# Tuning a nanobody against a putative kinase inhibitor protein

The starting design is a 122-residue nanobody (VHH) modelled against a putative kinase inhibitor protein from Methanomicrobiales, with all three binding loops touching the target. Every structure and outcome here is computed, so all that is said about binding is prediction rather than measurement.

Target sequence: MEKLNVSLEFQDFPPEHTCNGGNLSPAITIEGIDESSSLAIMVFNPSVREVLSYCAWLVWDMPAARTIPAGIPEGKKIADPISAIQGLNDAGVIGWTGPSPGPGETHRYLFRVYGLDDFLQIPGGSGKTALLSALQGHILQYGETEAYASGAPLPAQAVPPKNR

Starting nanobody: QVQLVESGGGSVQPGESLRLSCQASGRTFEYLVMAWYRQAPGKQRELVARIYRSGKTKYGDSAWGRFTISRDNTRNTVYLQMTSLNVEDTAVYYCNGNGLGSPESPEPVDYWGRGTQVTVSS

The two are predicted to dock like this:
Amino acid sequence: MEKLNVSLEFQDFPPEHTCNGGNLSPAITIEGIDESSSLAIMVFNPSVREVLSYCAWLVWDMPAARTIPAGIPEGKKIADPISAIQGLNDAGVIGWTGPSPGPGETHRYLFRVYGLDDFLQIPGGSGKTALLSALQGHILQYGETEAYASGAPLPAQAVPPKNR
Amino acid sequence: QVQLVESGGGSVQPGESLRLSCQASGRTFEYLVMAWYRQAPGKQRELVARIYRSGKTKYGDSAWGRFTISRDNTRNTVYLQMTSLNVEDTAVYYCNGNGLGSPESPEPVDYWGRGTQVTVSS
């Protein structure tokens, strides 16, 4: 399987991309696209759930573009700023839900990008399981990257627990 | 888990044809991207042919025009029809399947057969 090089403009989430801040989807740069007809994106926060990783964003049927713009709006079918179909995330939103870690917490967000042989034929508003099933047998390329979101610092007199 | 078993390898003379088969078990075959790779002594493993769930195919440079990949989802089998074989086609041929590790796993996983030897000699 051929690799995609995926990058974000940050390694630590700025407020504009957090749930209680601007709640905008991040811009994503994808290098090494070759023969893929469409892109799918799944964003997970493994820090929240043990059975299935918490899903913050499900997107598919995007053009195989090097740049995914920030601020993709909520909704099943998007034409602007880029063509996309979006799914229902684990926050109950059809679109992006930014991080909201509790005080003293740091959460890891995994951005997975799939280059596909064609456009998928699943309805907008589909969940992560339906998208994972639909990806089967169509993946040409794969890449991932990560970023971290931290909650408010604990008070200075607080002593952290021995184990995280 | 996916198990892949190759068959149809052997020794042939230049200009002859062979058909390789690979039978998959353990998961729904139609959800895998299937491929043939080969490795000659002292060389890196290279793509020979790939077939997607959609039926779209991709061929490696050395195979183009002479080899044909196909799949039969009812028999869980992928084939490689090789024609006009020459000495440079001598290698171990590996069946490959690619798919998500489970319905809940977002990372793609490669599955490999043990390989079948093809020898072309005069």

Numbering is sequential along each chain and follows no antibody scheme. The nanobody's CDR1 and CDR2 meet the target loop from Gln136 to His138, and CDR2 also reaches target Asp117, Leu140 and Glu35. CDR3 lies across the target's helical Leu132 and strand residues Phe44, Arg112, Tyr114 and Tyr142. Each round makes one swap in the parent, the best design so far.

## Round 1: S54Y

Would the S54Y variant be predicted to bind less well than the parent?

Result: Yes, far less well. Binder Ser54, in CDR2, hydrogen-bonds to target Asp117. With tyrosine, the model cannot place the nanobody reliably. A serine hydroxyl sits close to the backbone, whereas tyrosine's lies beyond a bulky ring and probably cannot reach the same partner. The parent stays.

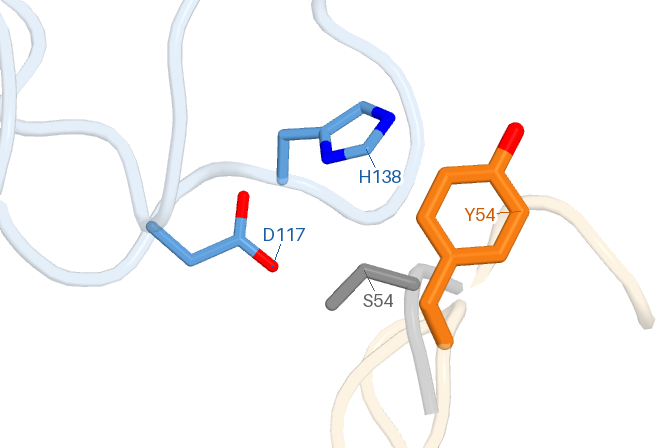
Close-up of S54Y with target Asp117 and His138, showing the old side chain in gray, the new one in orange and target residues in blue. Each close-up shows one of several predicted models, with close polar atoms joined by dashes; only those that persist from model to model count as bonds in the text.

## Round 2: S102G

Does S102G raise, lower or preserve predicted binding?

Result: It roughly preserves it. Binder Ser102, in CDR3, only grazes target Gln136, and glycine does the same. The hydroxyl appears to contribute little, and the swap is not kept.

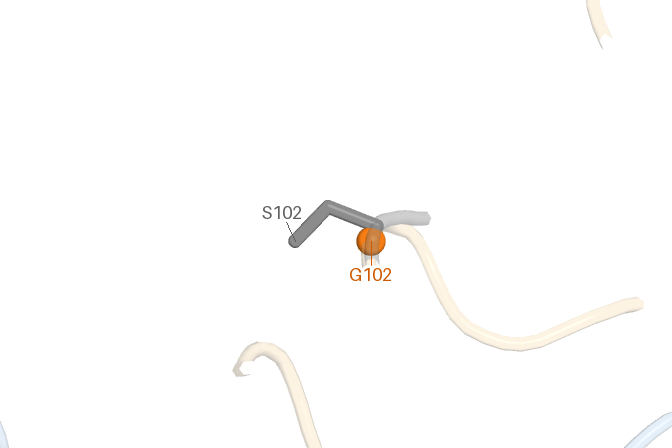
Close-up of S102G, with no target residue near enough to be drawn.

## Round 3: Y31D

Would Y31D be expected to compromise the nanobody's hold?

Result: No, the predicted hold becomes much tighter. Binder Tyr31, in CDR1, rests against target Gln136 and makes a backbone-to-backbone hydrogen bond with Gly137. Aspartate keeps both, so the ring is dispensable.

The gains appear in CDR3: binder Leu100 now meets target Tyr114 and Leu135, and the backbone of binder Glu104 hydrogen-bonds to target Ser53. A smaller residue may let the nanobody settle better, though the local contacts do not reveal why. Y31D becomes the parent.

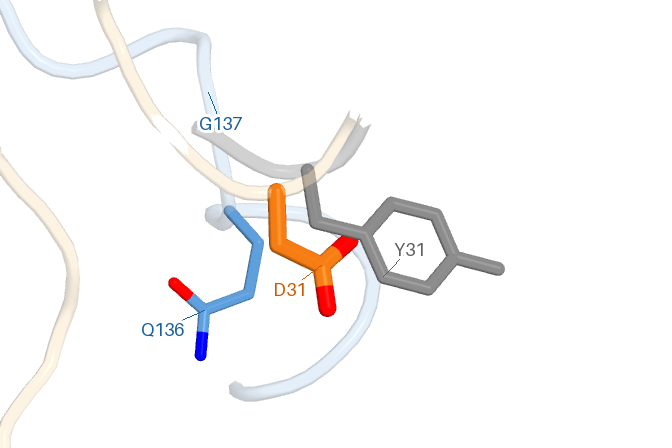
Close-up of Y31D with target Gln136 and Gly137.

## Round 4: L100V

With L100V, does the modelled nanobody become less sticky toward the target?

Result: Yes, much less sticky. Binder Leu100, in CDR3, nestles among target Tyr114, Leu132, Leu135, Gln136 and Ile139, and its backbone hydrogen-bonds to Gln136. The valine variant has no dependable docked position. Valine is also hydrophobic, but it is shorter and branches next to the backbone, so it probably cannot fill this largely nonpolar patch. Leucine stays.

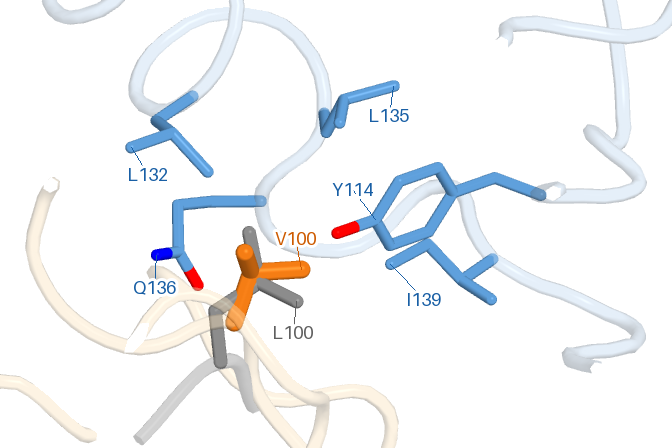
Close-up of L100V with target Tyr114, Leu132, Leu135, Gln136 and Ile139.

## Round 5: G99L

Can G99L be regarded as beneficial for predicted engagement of the target?

Result: No, it is strongly detrimental. Binder Gly99, in CDR3, only brushes target Gln136, yet leucine leaves the model unsure where the nanobody sits. That slight contact does not explain the loss. Glycine may permit a backbone shape, or leave room, that neighbouring Leu100 needs. The swap is dropped.

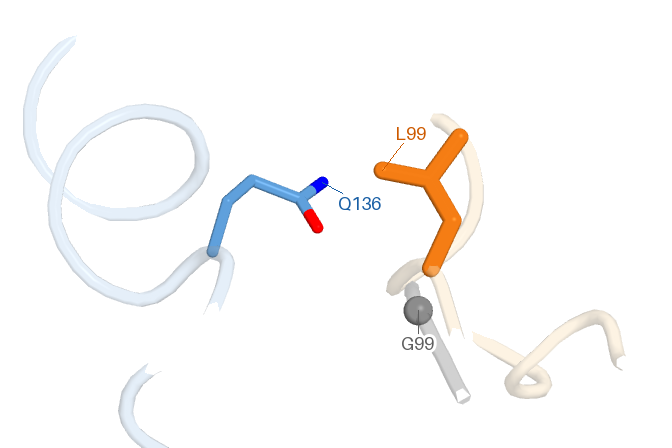
Close-up of G99L with target Gln136.

## Round 6: E107Y

A quick check on E107Y: predicted gain, loss or wash?

Result: A loss. In this parent, binder Glu107 in CDR3 forms a salt bridge with target Arg112 and leans on Tyr142. Tyrosine keeps the Tyr142 contact but, being neutral, cannot form the bridge. Binder Leu100 also loses target Tyr114, and binder Glu104 loses target Leu52. Both the missing charge pair and a looser loop may contribute. Glutamate stays.

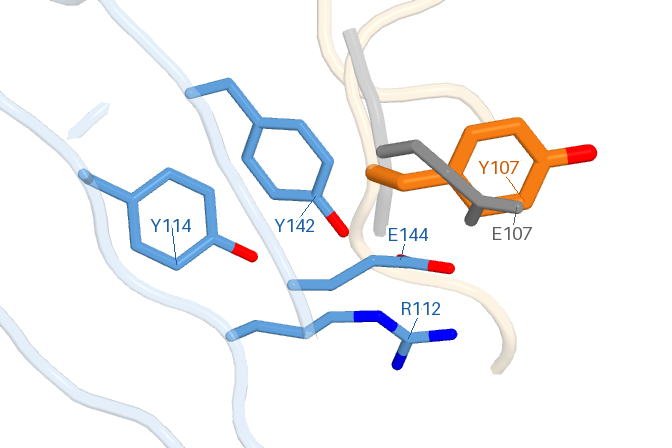
Close-up of E107Y with target Arg112, Tyr114, Tyr142 and Glu144.

## Round 7: L100F

Would the L100F variant be expected to bind less well than the parent?

Result: No, about as well. Phenylalanine covers the same target residues as leucine, although the backbone hydrogen bond to Gln136 disappears. Binder Lys56, Glu104 and Pro108 pick up target Asp117, Val51 and Ile139 respectively, while Glu104 loses its bond to target Ser53.

Taken with valine, this suggests that the patch needs a hydrophobic side chain with enough reach, and that further bulk brings no net benefit. The parent keeps leucine.

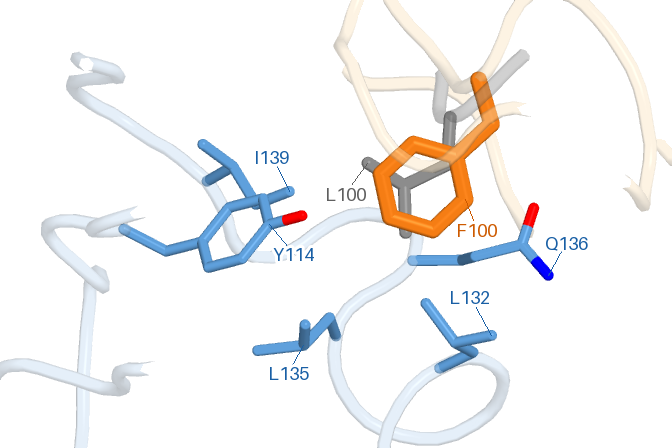
Close-up of L100F with target Tyr114, Leu132, Leu135, Gln136 and Ile139.

## Round 8: R53G

Is R53G predicted to raise, lower or preserve binding?

Result: It lowers it. Binder Arg53, in CDR2, lies along target Gly137 and His138 and hydrogen-bonds to the backbone of Gln136. Glycine retains only the backbone-to-backbone bond with Gly137. Binder Pro108 gains contact with target Tyr114 and Ile139, but this apparently cannot make up for the missing side chain. Arginine stays.

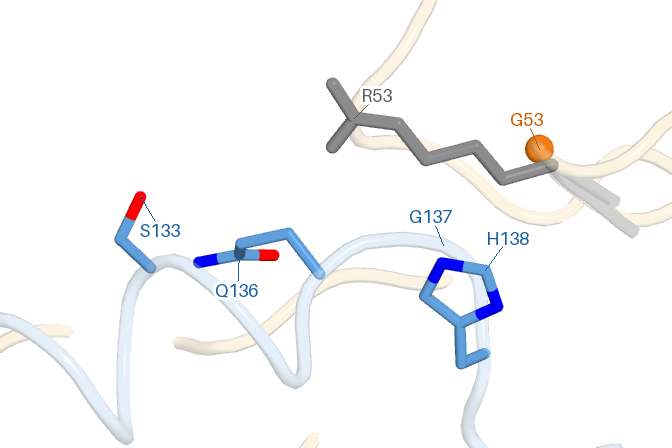
Close-up of R53G with target Ser133, Gln136, Gly137 and His138.

## Round 9: P108R

Is P108R likely to compromise the modelled hold on the target?

Result: Yes, severely. Binder Pro108, in CDR3, sits against target Met1 and Tyr142, and arginine keeps only Met1. Binder Asn98 also loses target Met1, Leu100 loses target Leu132, and Glu104 loses its bond to target Ser53. Proline's compact ring suits an aromatic neighbour and restrains the backbone, so a flexible, charged replacement may unsettle the whole loop. The swap is dropped.

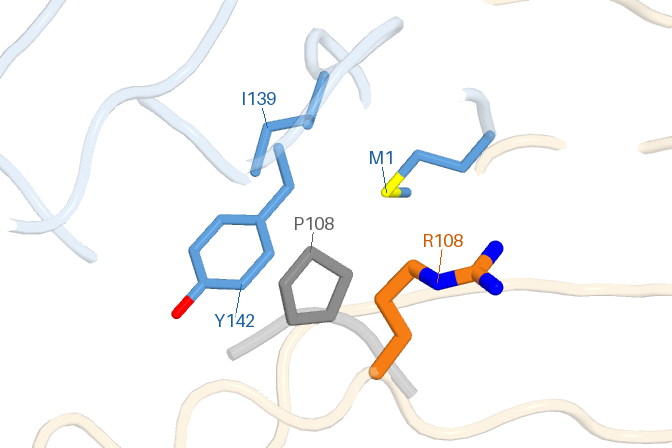
Close-up of P108R with target Met1, Ile139 and Tyr142.

## Round 10: P106D

Is the nanobody predicted to become less sticky with P106D?

Result: Yes, far less sticky. Binder Pro106, in CDR3, fits against target Phe44, Arg112 and Leu132, with a backbone hydrogen bond to Tyr114. Aspartate yields no trustworthy binding arrangement. Although Arg112 is nearby, putting a charge against phenylalanine and leucine is probably costly, as is losing proline's rigidity. Proline stays.

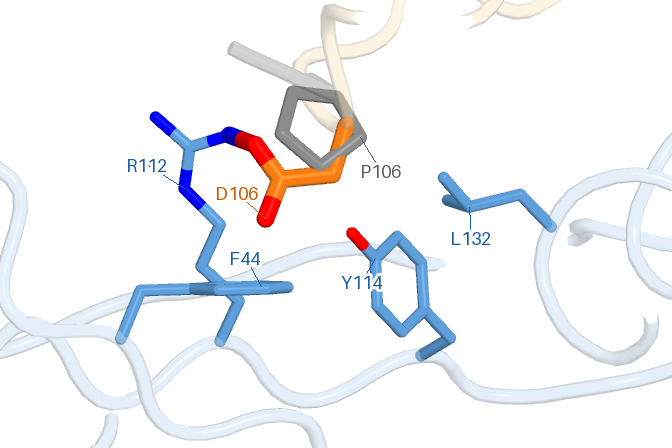
Close-up of P106D with target Phe44, Arg112, Tyr114 and Leu132.

## Round 11: R53Y

Does R53Y count as beneficial for computed engagement of the target?

Result: No, it is highly detrimental. With tyrosine in place of binder Arg53, the model finds no convincing placement. Glycine cost less, so lost arginine contacts seem to be only part of the explanation. A rigid ring may crowd the target's Gln136 to His138 loop, which a flexible chain can follow. The parent is unchanged.

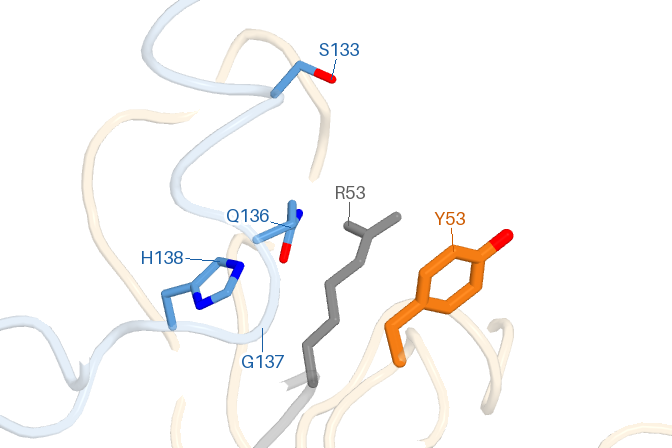
Close-up of R53Y with target Ser133, Gln136, Gly137 and His138.

## Round 12: E107D

Is E107D a gain, a loss or a wash in the predictions?

Result: A large loss. Aspartate keeps the charge of binder Glu107, but the docking becomes uncertain. Its shorter chain may neither reach target Arg112 nor cover Tyr142. Neutral tyrosine, which kept the Tyr142 contact, cost less, suggesting that reach matters here and charge alone is insufficient. Glutamate stays.

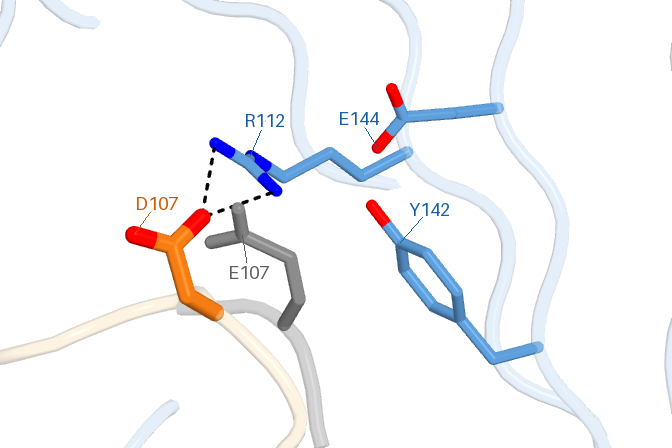
Close-up of E107D with target Arg112, Tyr142 and Glu144.

## Round 13: S54Y, with Y31D present

Would S54Y be predicted to bind less well than the current parent?

Result: Yes, less well, though the drop is smaller than in round 1. Binder Tyr54 touches target His138 but gives up serine's hydrogen bond to Asp117. Binder Pro108 gains target Tyr114, while Leu100 loses target Tyr114 and Leu135, and Glu104 loses its bond to target Ser53. Both attempts suggest that a short hydrogen-bond donor suits this spot better than a ring. Serine stays.

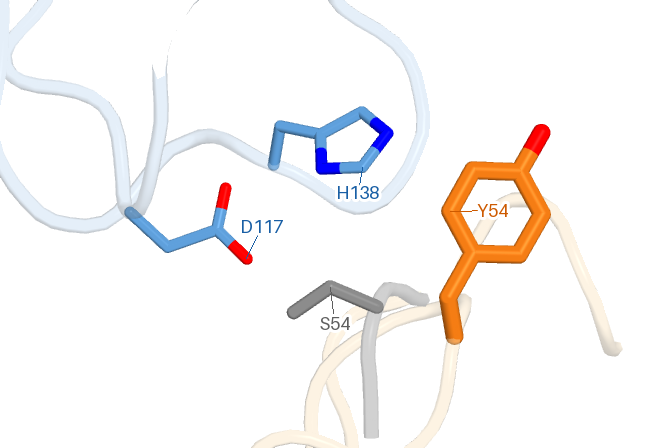
Close-up of S54Y with target Asp117 and His138.

## Round 14: Y52F

Should Y52F be expected to raise, lower or preserve binding?

Result: It raises predicted binding. In this parent, binder Tyr52 in CDR2 contacts only target Leu140, whereas phenylalanine also meets Asp117 and His138. Removing the hydroxyl may let the ring sit closer without burying a polar group.

Binder Arg50 gains target Leu140 and binder Pro108 gains target Ile139. Binder Arg27 and Arg53 lose their hydrogen bonds to target Gln136, so these appear expendable here. Y52F joins Y31D in the parent.

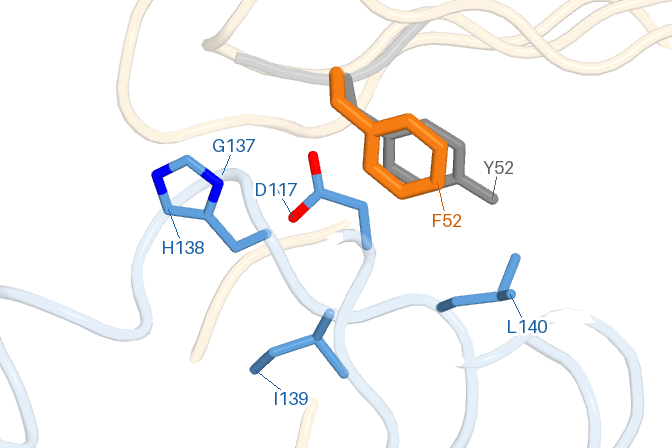
Close-up of Y52F with target Asp117, Gly137, His138, Ile139 and Leu140.

## Round 15: D110E

Would D110E be likely to compromise the nanobody's hold?

Result: Unlikely, as the predicted hold stays about the same. Binder Asp110, in CDR3, scarcely reaches target Met1, while the longer glutamate hydrogen-bonds to its backbone. A bond at a probably exposed chain end competes with water and may add little. The swap is not kept.

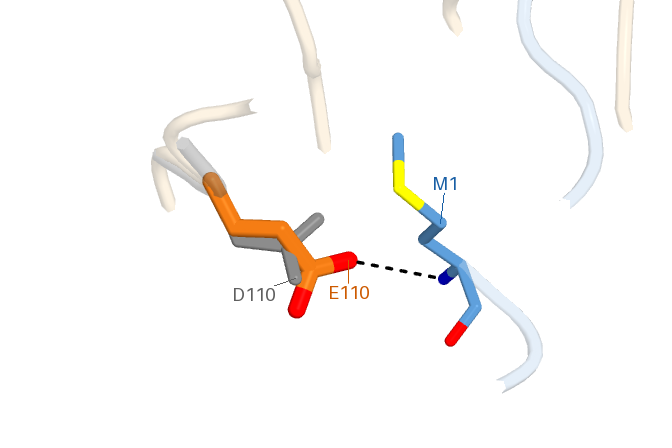
Close-up of D110E with target Met1.

## The resulting design

The best design carries Y31D and Y52F. It is predicted to bind far better than the start, and its interface is modelled with confidence.

Final nanobody: QVQLVESGGGSVQPGESLRLSCQASGRTFEDLVMAWYRQAPGKQRELVARIFRSGKTKYGDSAWGRFTISRDNTRNTVYLQMTSLNVEDTAVYYCNGNGLGSPESPEPVDYWGRGTQVTVSS

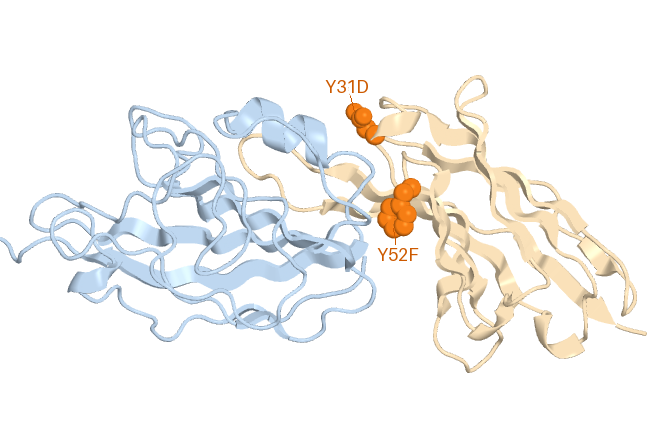
The whole final complex, with the target in pale blue, the binder in pale orange and side chains that differ from the start as orange spheres.

## What this target wants from a binder

In CDR3, the predictions favor leucine or phenylalanine at binder position 100, against target Leu132, Leu135 and Ile139, with glycine just before it. They favor prolines at 106 and 108, facing target Phe44 and Tyr142 respectively. Glutamate is preferred at 107, beside target Tyr142, although the final model shows it near the like-charged target Glu144 and without the Arg112 salt bridge.

In CDR1 and CDR2, the predictions favor aspartate over tyrosine at binder position 31 and flexible arginine at 53, both bonded through their backbones to target Gly137. They also favor phenylalanine at 52 against target Leu140, and serine at 54 for target Asp117.

The changes to avoid, by these predictions, are shorter side chains at binder positions 53, 100 and 107, bulky ones at 54 and 99, rings at 53 and 107, and charged replacements for prolines 106 and 108. The small swaps tried at peripheral positions 102 and 110 make little predicted difference.